Designing a minibinder for a Chloroflexota cupin protein

The target is a cupin-domain protein from Chloroflexota, possibly just one domain of it. Its binding site is mostly loops, bordered by strands and helices.

Target sequence: MEKKKYVFETEGKIIRYRYPTHINDLTIPREETASSEVFMVLLDEKEAPPFHKHDDAEQIFYMIQGVGKLEIKEDGSSESEFFEIIPGQVIRIPPHTWHRVTALNKEGVRYLCVDCFPNGFNPEEPTWDSHVKNLCDQLGWDFNIIREDRR

Starting 90-residue minibinder: MEEEEELSEETIEMIEEIVITLFYKALKELEDEDIDSEEELEEKAYKIIKKYAKKYFKKGKDVFEELYEDLEDEFEEMVEEMMEKKRRRR

The predicted pose of the binder on its target:
């Protein structure tokens, strides 16, 4: 626990958060960084995280596998923009930007997500687990079912 | 948690998206089963959807049941679409 870690695995013996609509495989939790976090997003065919925005974070996605449909809408706008995203592309989601990635292909979509917190983490969500607990409370989900510790 | 607060419009919309995804996942589980009628497919899919809802949602008010009634037209469209695909494979 006191030893600093520099190299992280993106799969295997990691903590998985299996939501009804997508999987997050935790790579670097926010509590181990100065101002960021890293996780993999996995989507089966037609899965998508709900359309949402982050007021405190800029997100960077790196497409690893699949074909995704990215919906983008600036907060307060009436129109969405749509992009097809494929492996090797980098996506940047500014704060206050509604977004959703939907898997279009049968094999599913996988991308690495890096969240950057320019003004620091939400003090009510100082850890990855506290963030997920808040999400579970909002959506009525059971945190203990969602969280799969595979380490 | 503040159970007595009304769910925001944003939260309701997120839950609706989640429910629609659960519809798709349930129908996908039945993709390769030999089902000949929309009524049979709908009935079997609904049982699977309820199992998913029971797995992921805490006990208490059953938001899923309320939203299912509101999203029934979407579910029926998805059932019709799946049946059409099954007919093409035969």

The binder's first helix lies across the target loop spanning Glu45 to Phe51, while its second helix and the following loop meet the region around target Trp141. Structures are computed, and every verdict on whether binding rises, falls or holds comes from calculation rather than measurement. Each round mutates the parent sequence, the best binder so far.

Problem: What does E17R do in the first helix?

Solution: Predicted affinity decreases sharply with E17R, and the parent sequence stays. Binder Glu17 rests against target Pro50 and Phe51, hydrogen-bonds to the latter's backbone and forms a salt bridge with target Arg100. The mutant cannot be placed reliably, plausibly because two positive charges would meet.

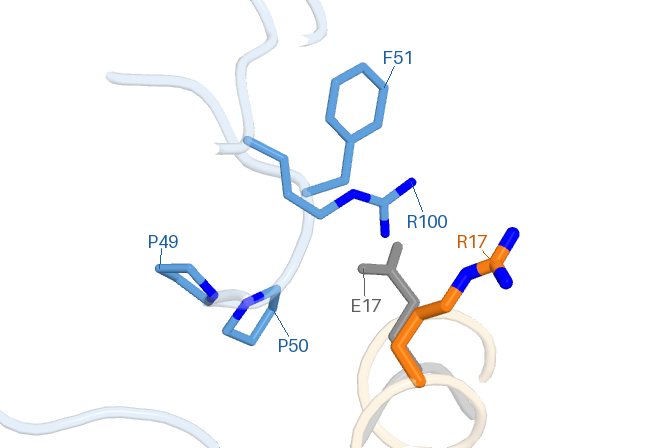
E17R near target Pro50, Phe51 and Arg100, with the old side chain gray, the new one orange and target residues blue. These views use one predicted model apiece and draw its polar contacts as dashes; the discussion ignores those that don't recur across predictions.

Problem: How does G60Y, in the loop after the second helix, fare?

Solution: G60Y greatly improves the modelled interface and enters the parent sequence. Glycine had no consistent contact, whereas tyrosine lies against target Leu139 and Gly140. Binder Lys59 also gains a backbone hydrogen bond to target Gly140, suggesting that the ring both covers nonpolar surface and settles the loop.

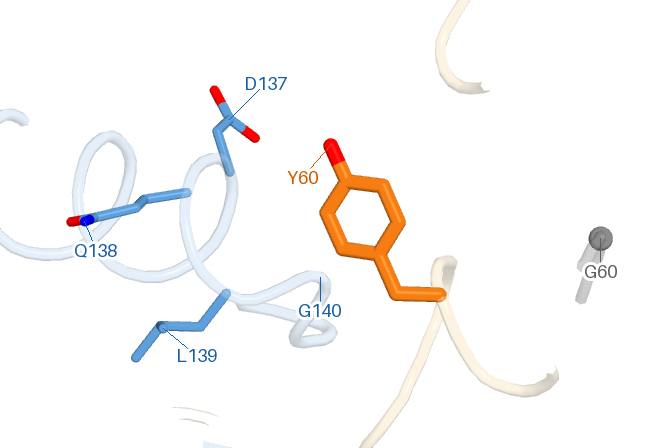
G60Y beside target Leu139 and Gly140, with the old binder laid onto the new pose.

Problem: What follows from the charge reversal E31R?

Solution: E31R leaves predicted affinity about level and is not kept. Binder Glu31 only grazes target Lys106, and arginine finds no lasting partner. The salt bridge from binder Lys28 to target Glu45 disappears at little apparent cost.

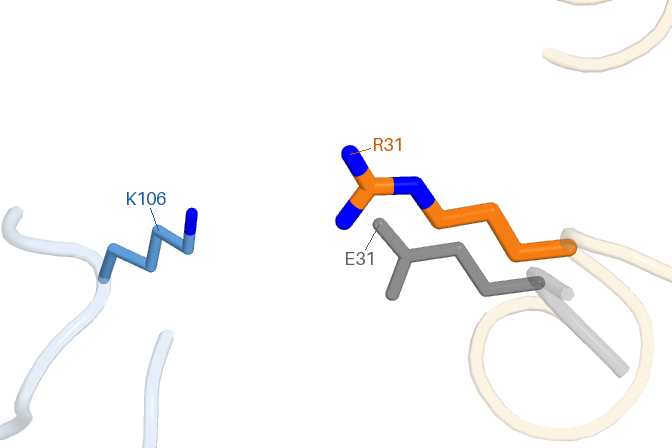
E31R near target Lys106.

Problem: What happens with E10K+E17I+Y60F?

Solution: E10K+E17I+Y60F gives a far poorer predicted binder and is dropped. In the parent sequence, Glu10 touches target Trp98, Glu17 pairs with target Arg100, and Tyr60 covers target Leu139. No dependable binding arrangement emerges. Losing Glu17 is a reasonable suspect, but the mutations cannot be separated.

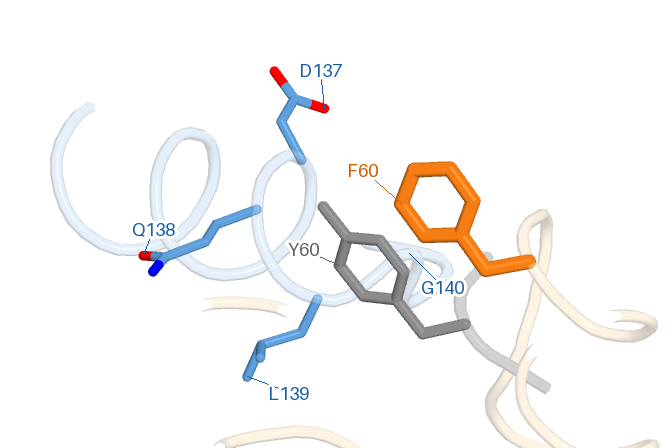
Y60F beside target Leu139 and Gly140.

Problem: Does K58R in the loop make a difference?

Solution: With K58R, the modelled interface is essentially unchanged, so lysine stays. Both residues lean on target Asp142 and bond backbone to backbone with target Gly140, an interaction either side chain can accommodate.

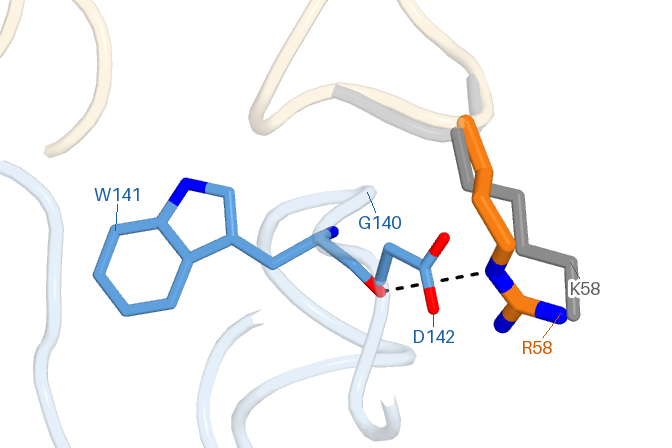
K58R beside target Gly140, Trp141 and Asp142.

Problem: How does the first helix respond to E10M+T21S+K25F?

Solution: The modelled interface deteriorates severely under E10M+T21S+K25F, which is discarded. Binder Glu10 had touched target Trp98, binder Thr21 had met target Thr21 and Glu47, and binder Lys25 had bonded to target Glu47 and the Pro20 backbone. Phenylalanine cannot supply lysine's polar bonds, though with no trustworthy placement of the mutant the cause remains open.

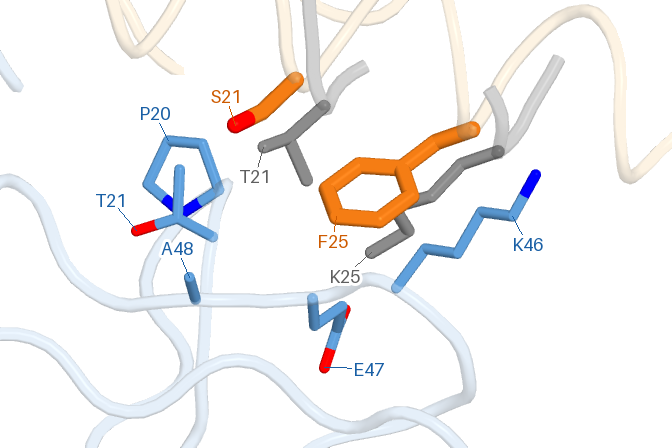
T21S+K25F near target Pro20, Thr21 and Glu47.

Problem: What is the effect of K59Y in the loop?

Solution: K59Y decreases predicted affinity steeply and is set aside. Binder Lys59 sits against target Gly140 and shares a backbone hydrogen bond with it, while tyrosine merely brushes it. The ring may shift the loop out of bonding position.

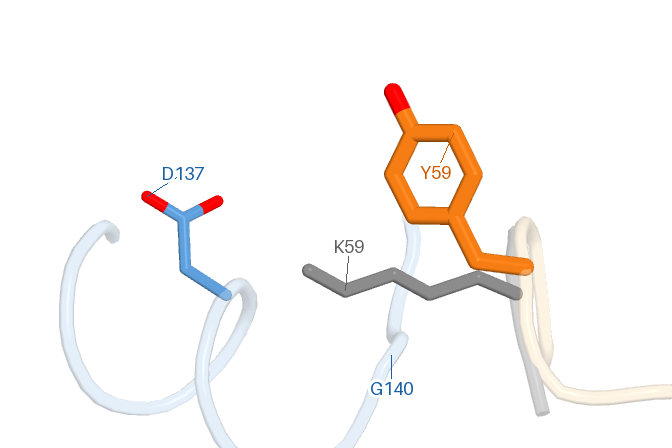
K59Y near target Asp137 and Gly140.

Problem: What comes of I18R in the first helix?

Solution: I18R makes a much poorer predicted binder and is not retained. Binder Ile18 nestles among target Thr21, Pro50 and Trp141. The mutant has no convincing placement, probably because this largely nonpolar patch is unsuited to a long, charged side chain.

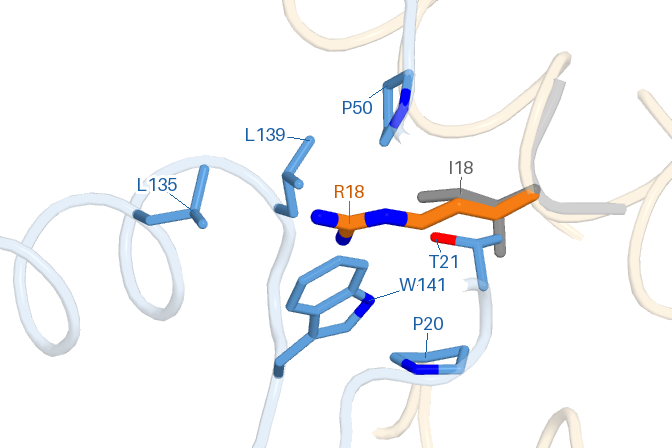
I18R near target Thr21, Pro50 and Trp141, with the variant laid onto the earlier design's pose.

Problem: How does L22M compare with the parent sequence?

Solution: Predicted affinity holds steady with L22M, so leucine remains. Either hydrophobic side chain rests on target Pro20. Binder Ile18 gains contact with target Pro20 and Leu139, without evident benefit.

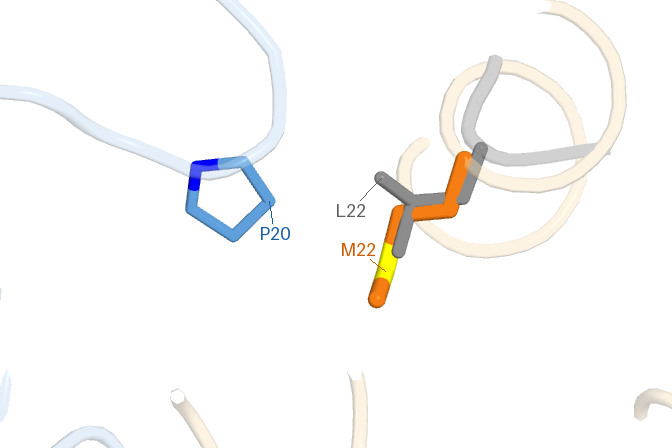
L22M beside target Pro20.

Problem: What does E17R do now that the binder carries Tyr60?

Solution: E17R again causes a large decrease in predicted affinity and is rejected. Arginine sits near target Arg100, replacing a salt bridge with likely repulsion, and gives up the contacts with target Pro50 and Phe51. Binder Tyr56 also loses touch with target Tyr19.

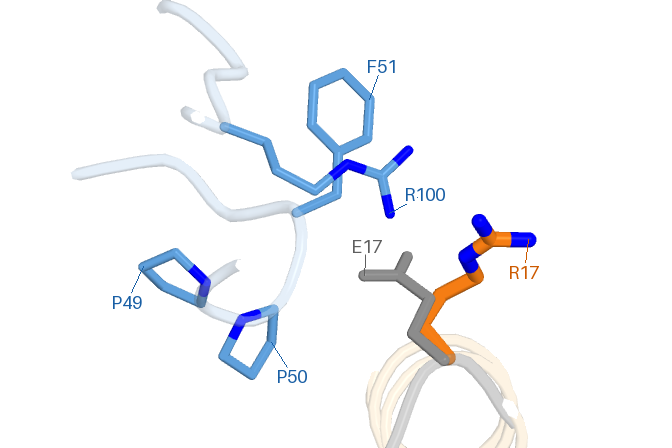
E17R near target Pro50, Phe51 and Arg100.

Problem: Where does the loop mutation F57K lead?

Solution: F57K is a far poorer predicted binder and goes no further. Like phenylalanine, lysine contacts target Trp141, and it adds bonds to target Asp137 and Gly140. Binder Lys55 gains hydrogen bonds too, but binder Tyr24 loses target Glu45, and binder Glu17 loses target Pro50. Perhaps the new polar bonds cannot repay the missing aromatic ring and disturbed first-helix contacts.

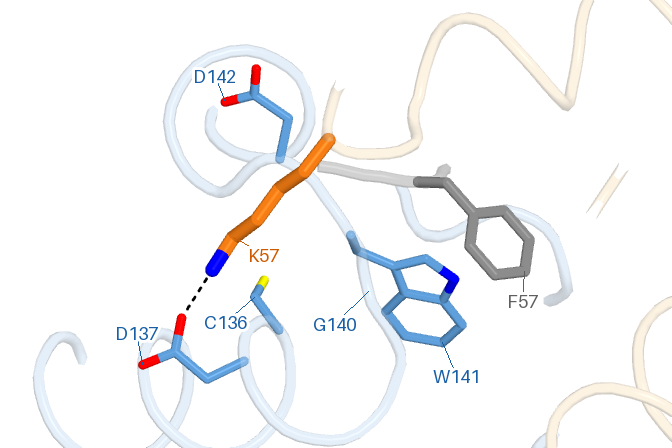
F57K near target Asp137, Gly140 and Trp141, with the old binder laid onto the new pose.

Problem: What results from E17A+L22W+K59R?

Solution: With E17A+L22W+K59R, the modelled interface deteriorates greatly, and the parent sequence stands. Binder Trp22 adds a hydrogen bond to the target's Pro20 backbone. However, binder Ala17 keeps none of glutamate's contacts, and binder Arg59 loses the backbone bond to target Gly140. Either loss could outweigh the gain.

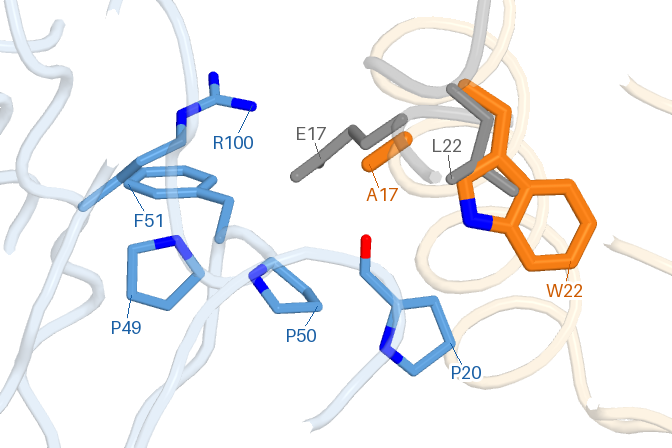
E17A+L22W near target Pro20, Phe51 and Arg100.

Problem: How does T21V in the first helix turn out?

Solution: Predicted affinity increases with T21V, which joins the parent sequence. Valine touches target Thr21 and Glu47 just as threonine did, so the contacts alone do not explain it. Swapping a hydroxyl for a methyl may make the side chain easier to bury.

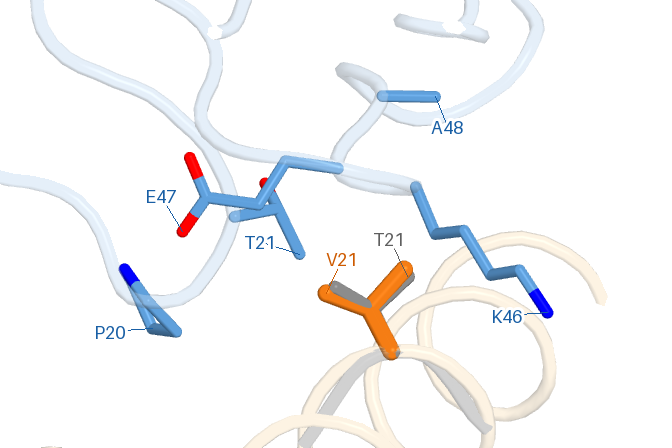
T21V beside target Thr21 and Glu47.

Problem: What does L7Q+Y24F+K28R change?

Solution: L7Q+Y24F+K28R decreases predicted affinity heavily and is abandoned. Binder Gln7 loses leucine's faint contact with target Gln138. Binder Phe24 still lies against target Glu45 and Lys46 but lacks the hydroxyl that bonded to Glu45, while binder Arg28 moves its salt bridge from target Glu45 to Asp44. The backbone bond from binder Lys59 to target Gly140 also goes. No single mutation can be blamed.

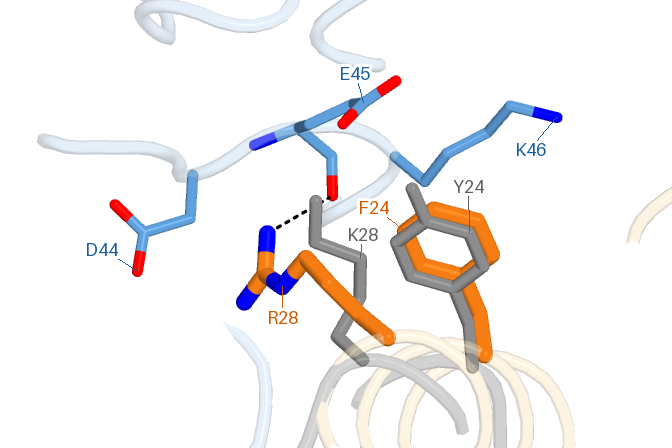
Y24F+K28R near target Asp44, Glu45 and Lys46.

Problem: What is the outcome of I18V+K55Y+K85R?

Solution: The modelled interface improves with I18V+K55Y+K85R, and all three are carried forward. Binder Val18 keeps target Thr21 and trades target Pro50 and Trp141 for Pro20. Binder Tyr55 meets target Ile145 as lysine did, while binder Tyr56 leaves it. In the third helix, binder Arg85 gains a salt bridge to target Glu45 despite nearing target Lys106. That bridge may help, but the credit belongs to the set.

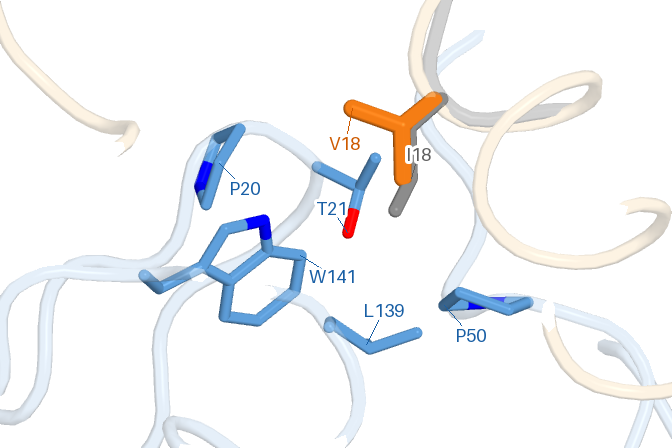
I18V near target Pro20, Thr21, Pro50 and Trp141.

Problem: How does Y56F+K58Q+R89D perform?

Solution: Y56F+K58Q+R89D yields a much poorer predicted binder and is not adopted. Binder Asp89 removes a positive charge near target Lys106. But binder Phe56 loses target Tyr19, Pro20 and the backbone bond to target Asp142, and binder Gln58 loses its bond to target Gly140. This segment seems to slip, though the responsible mutation is uncertain.

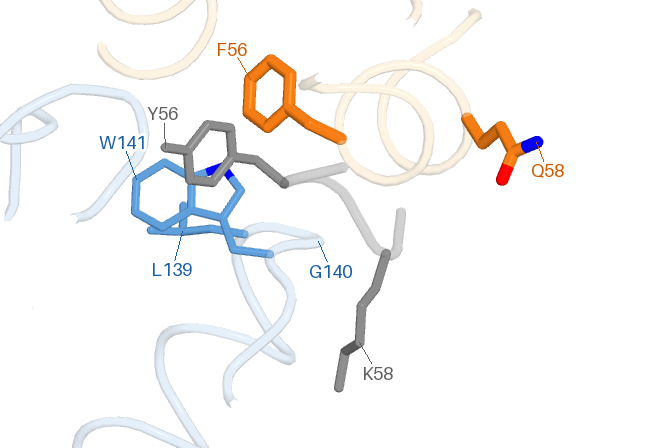
Y56F+K58Q near target Leu139, Gly140 and Trp141, with the old binder laid onto the new pose.

Problem: What about M14Q in the first helix?

Solution: M14Q is a comparable predicted binder, and methionine stays. Glutamine retains target Pro50 and Leu139, loses target His52, and hydrogen-bonds to target Gln138 and the Phe51 backbone. Binder Thr11 meanwhile lets go of target Gln138, so gains and losses may cancel.

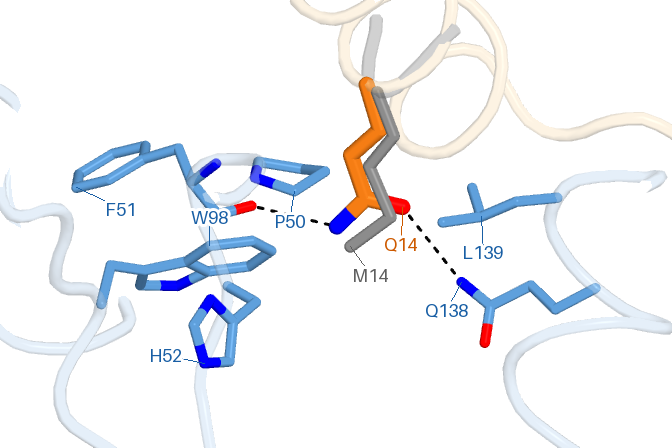
M14Q near target Pro50, Phe51, His52, Gln138 and Leu139.

The best design overall carries I18V+T21V+K55Y+G60Y+K85R. It is a far better predicted binder than the start, with a confidently modelled interface.

Final sequence: MEEEEELSEETIEMIEEVVIVLFYKALKELEDEDIDSEEELEEKAYKIIKKYAKYYFKKYKDVFEELYEDLEDEFEEMVEEMMERKRRRR

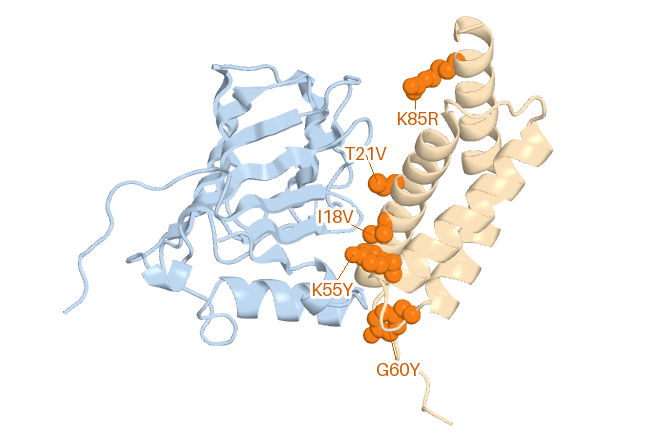
The final complex, with the target pale blue, the binder pale orange and side chains that differ from the start as orange spheres.

Along the binder's first helix, the predictions favor glutamate at position 17, facing target Arg100 and the Phe51 backbone, and compact hydrophobic residues at 18 and 21. Position 14 accepts methionine or glutamine, and 22 leucine or methionine. Binder Tyr24, Lys25 and Arg85 offer hydrogen-bonding or positive partners to target Glu45 and Glu47, although their support comes only from combined mutations.

Around target Leu139 to Asp142, the predictions favor aromatic binder residues Phe57 and Tyr60, with backbone hydrogen bonds from Tyr56, lysine or arginine at 58, and Lys59. They disfavor arginine at binder positions 17 and 18, lysine at 57 and tyrosine at 59, and they suggest avoiding changes that pull this loop's backbone away from target Gly140.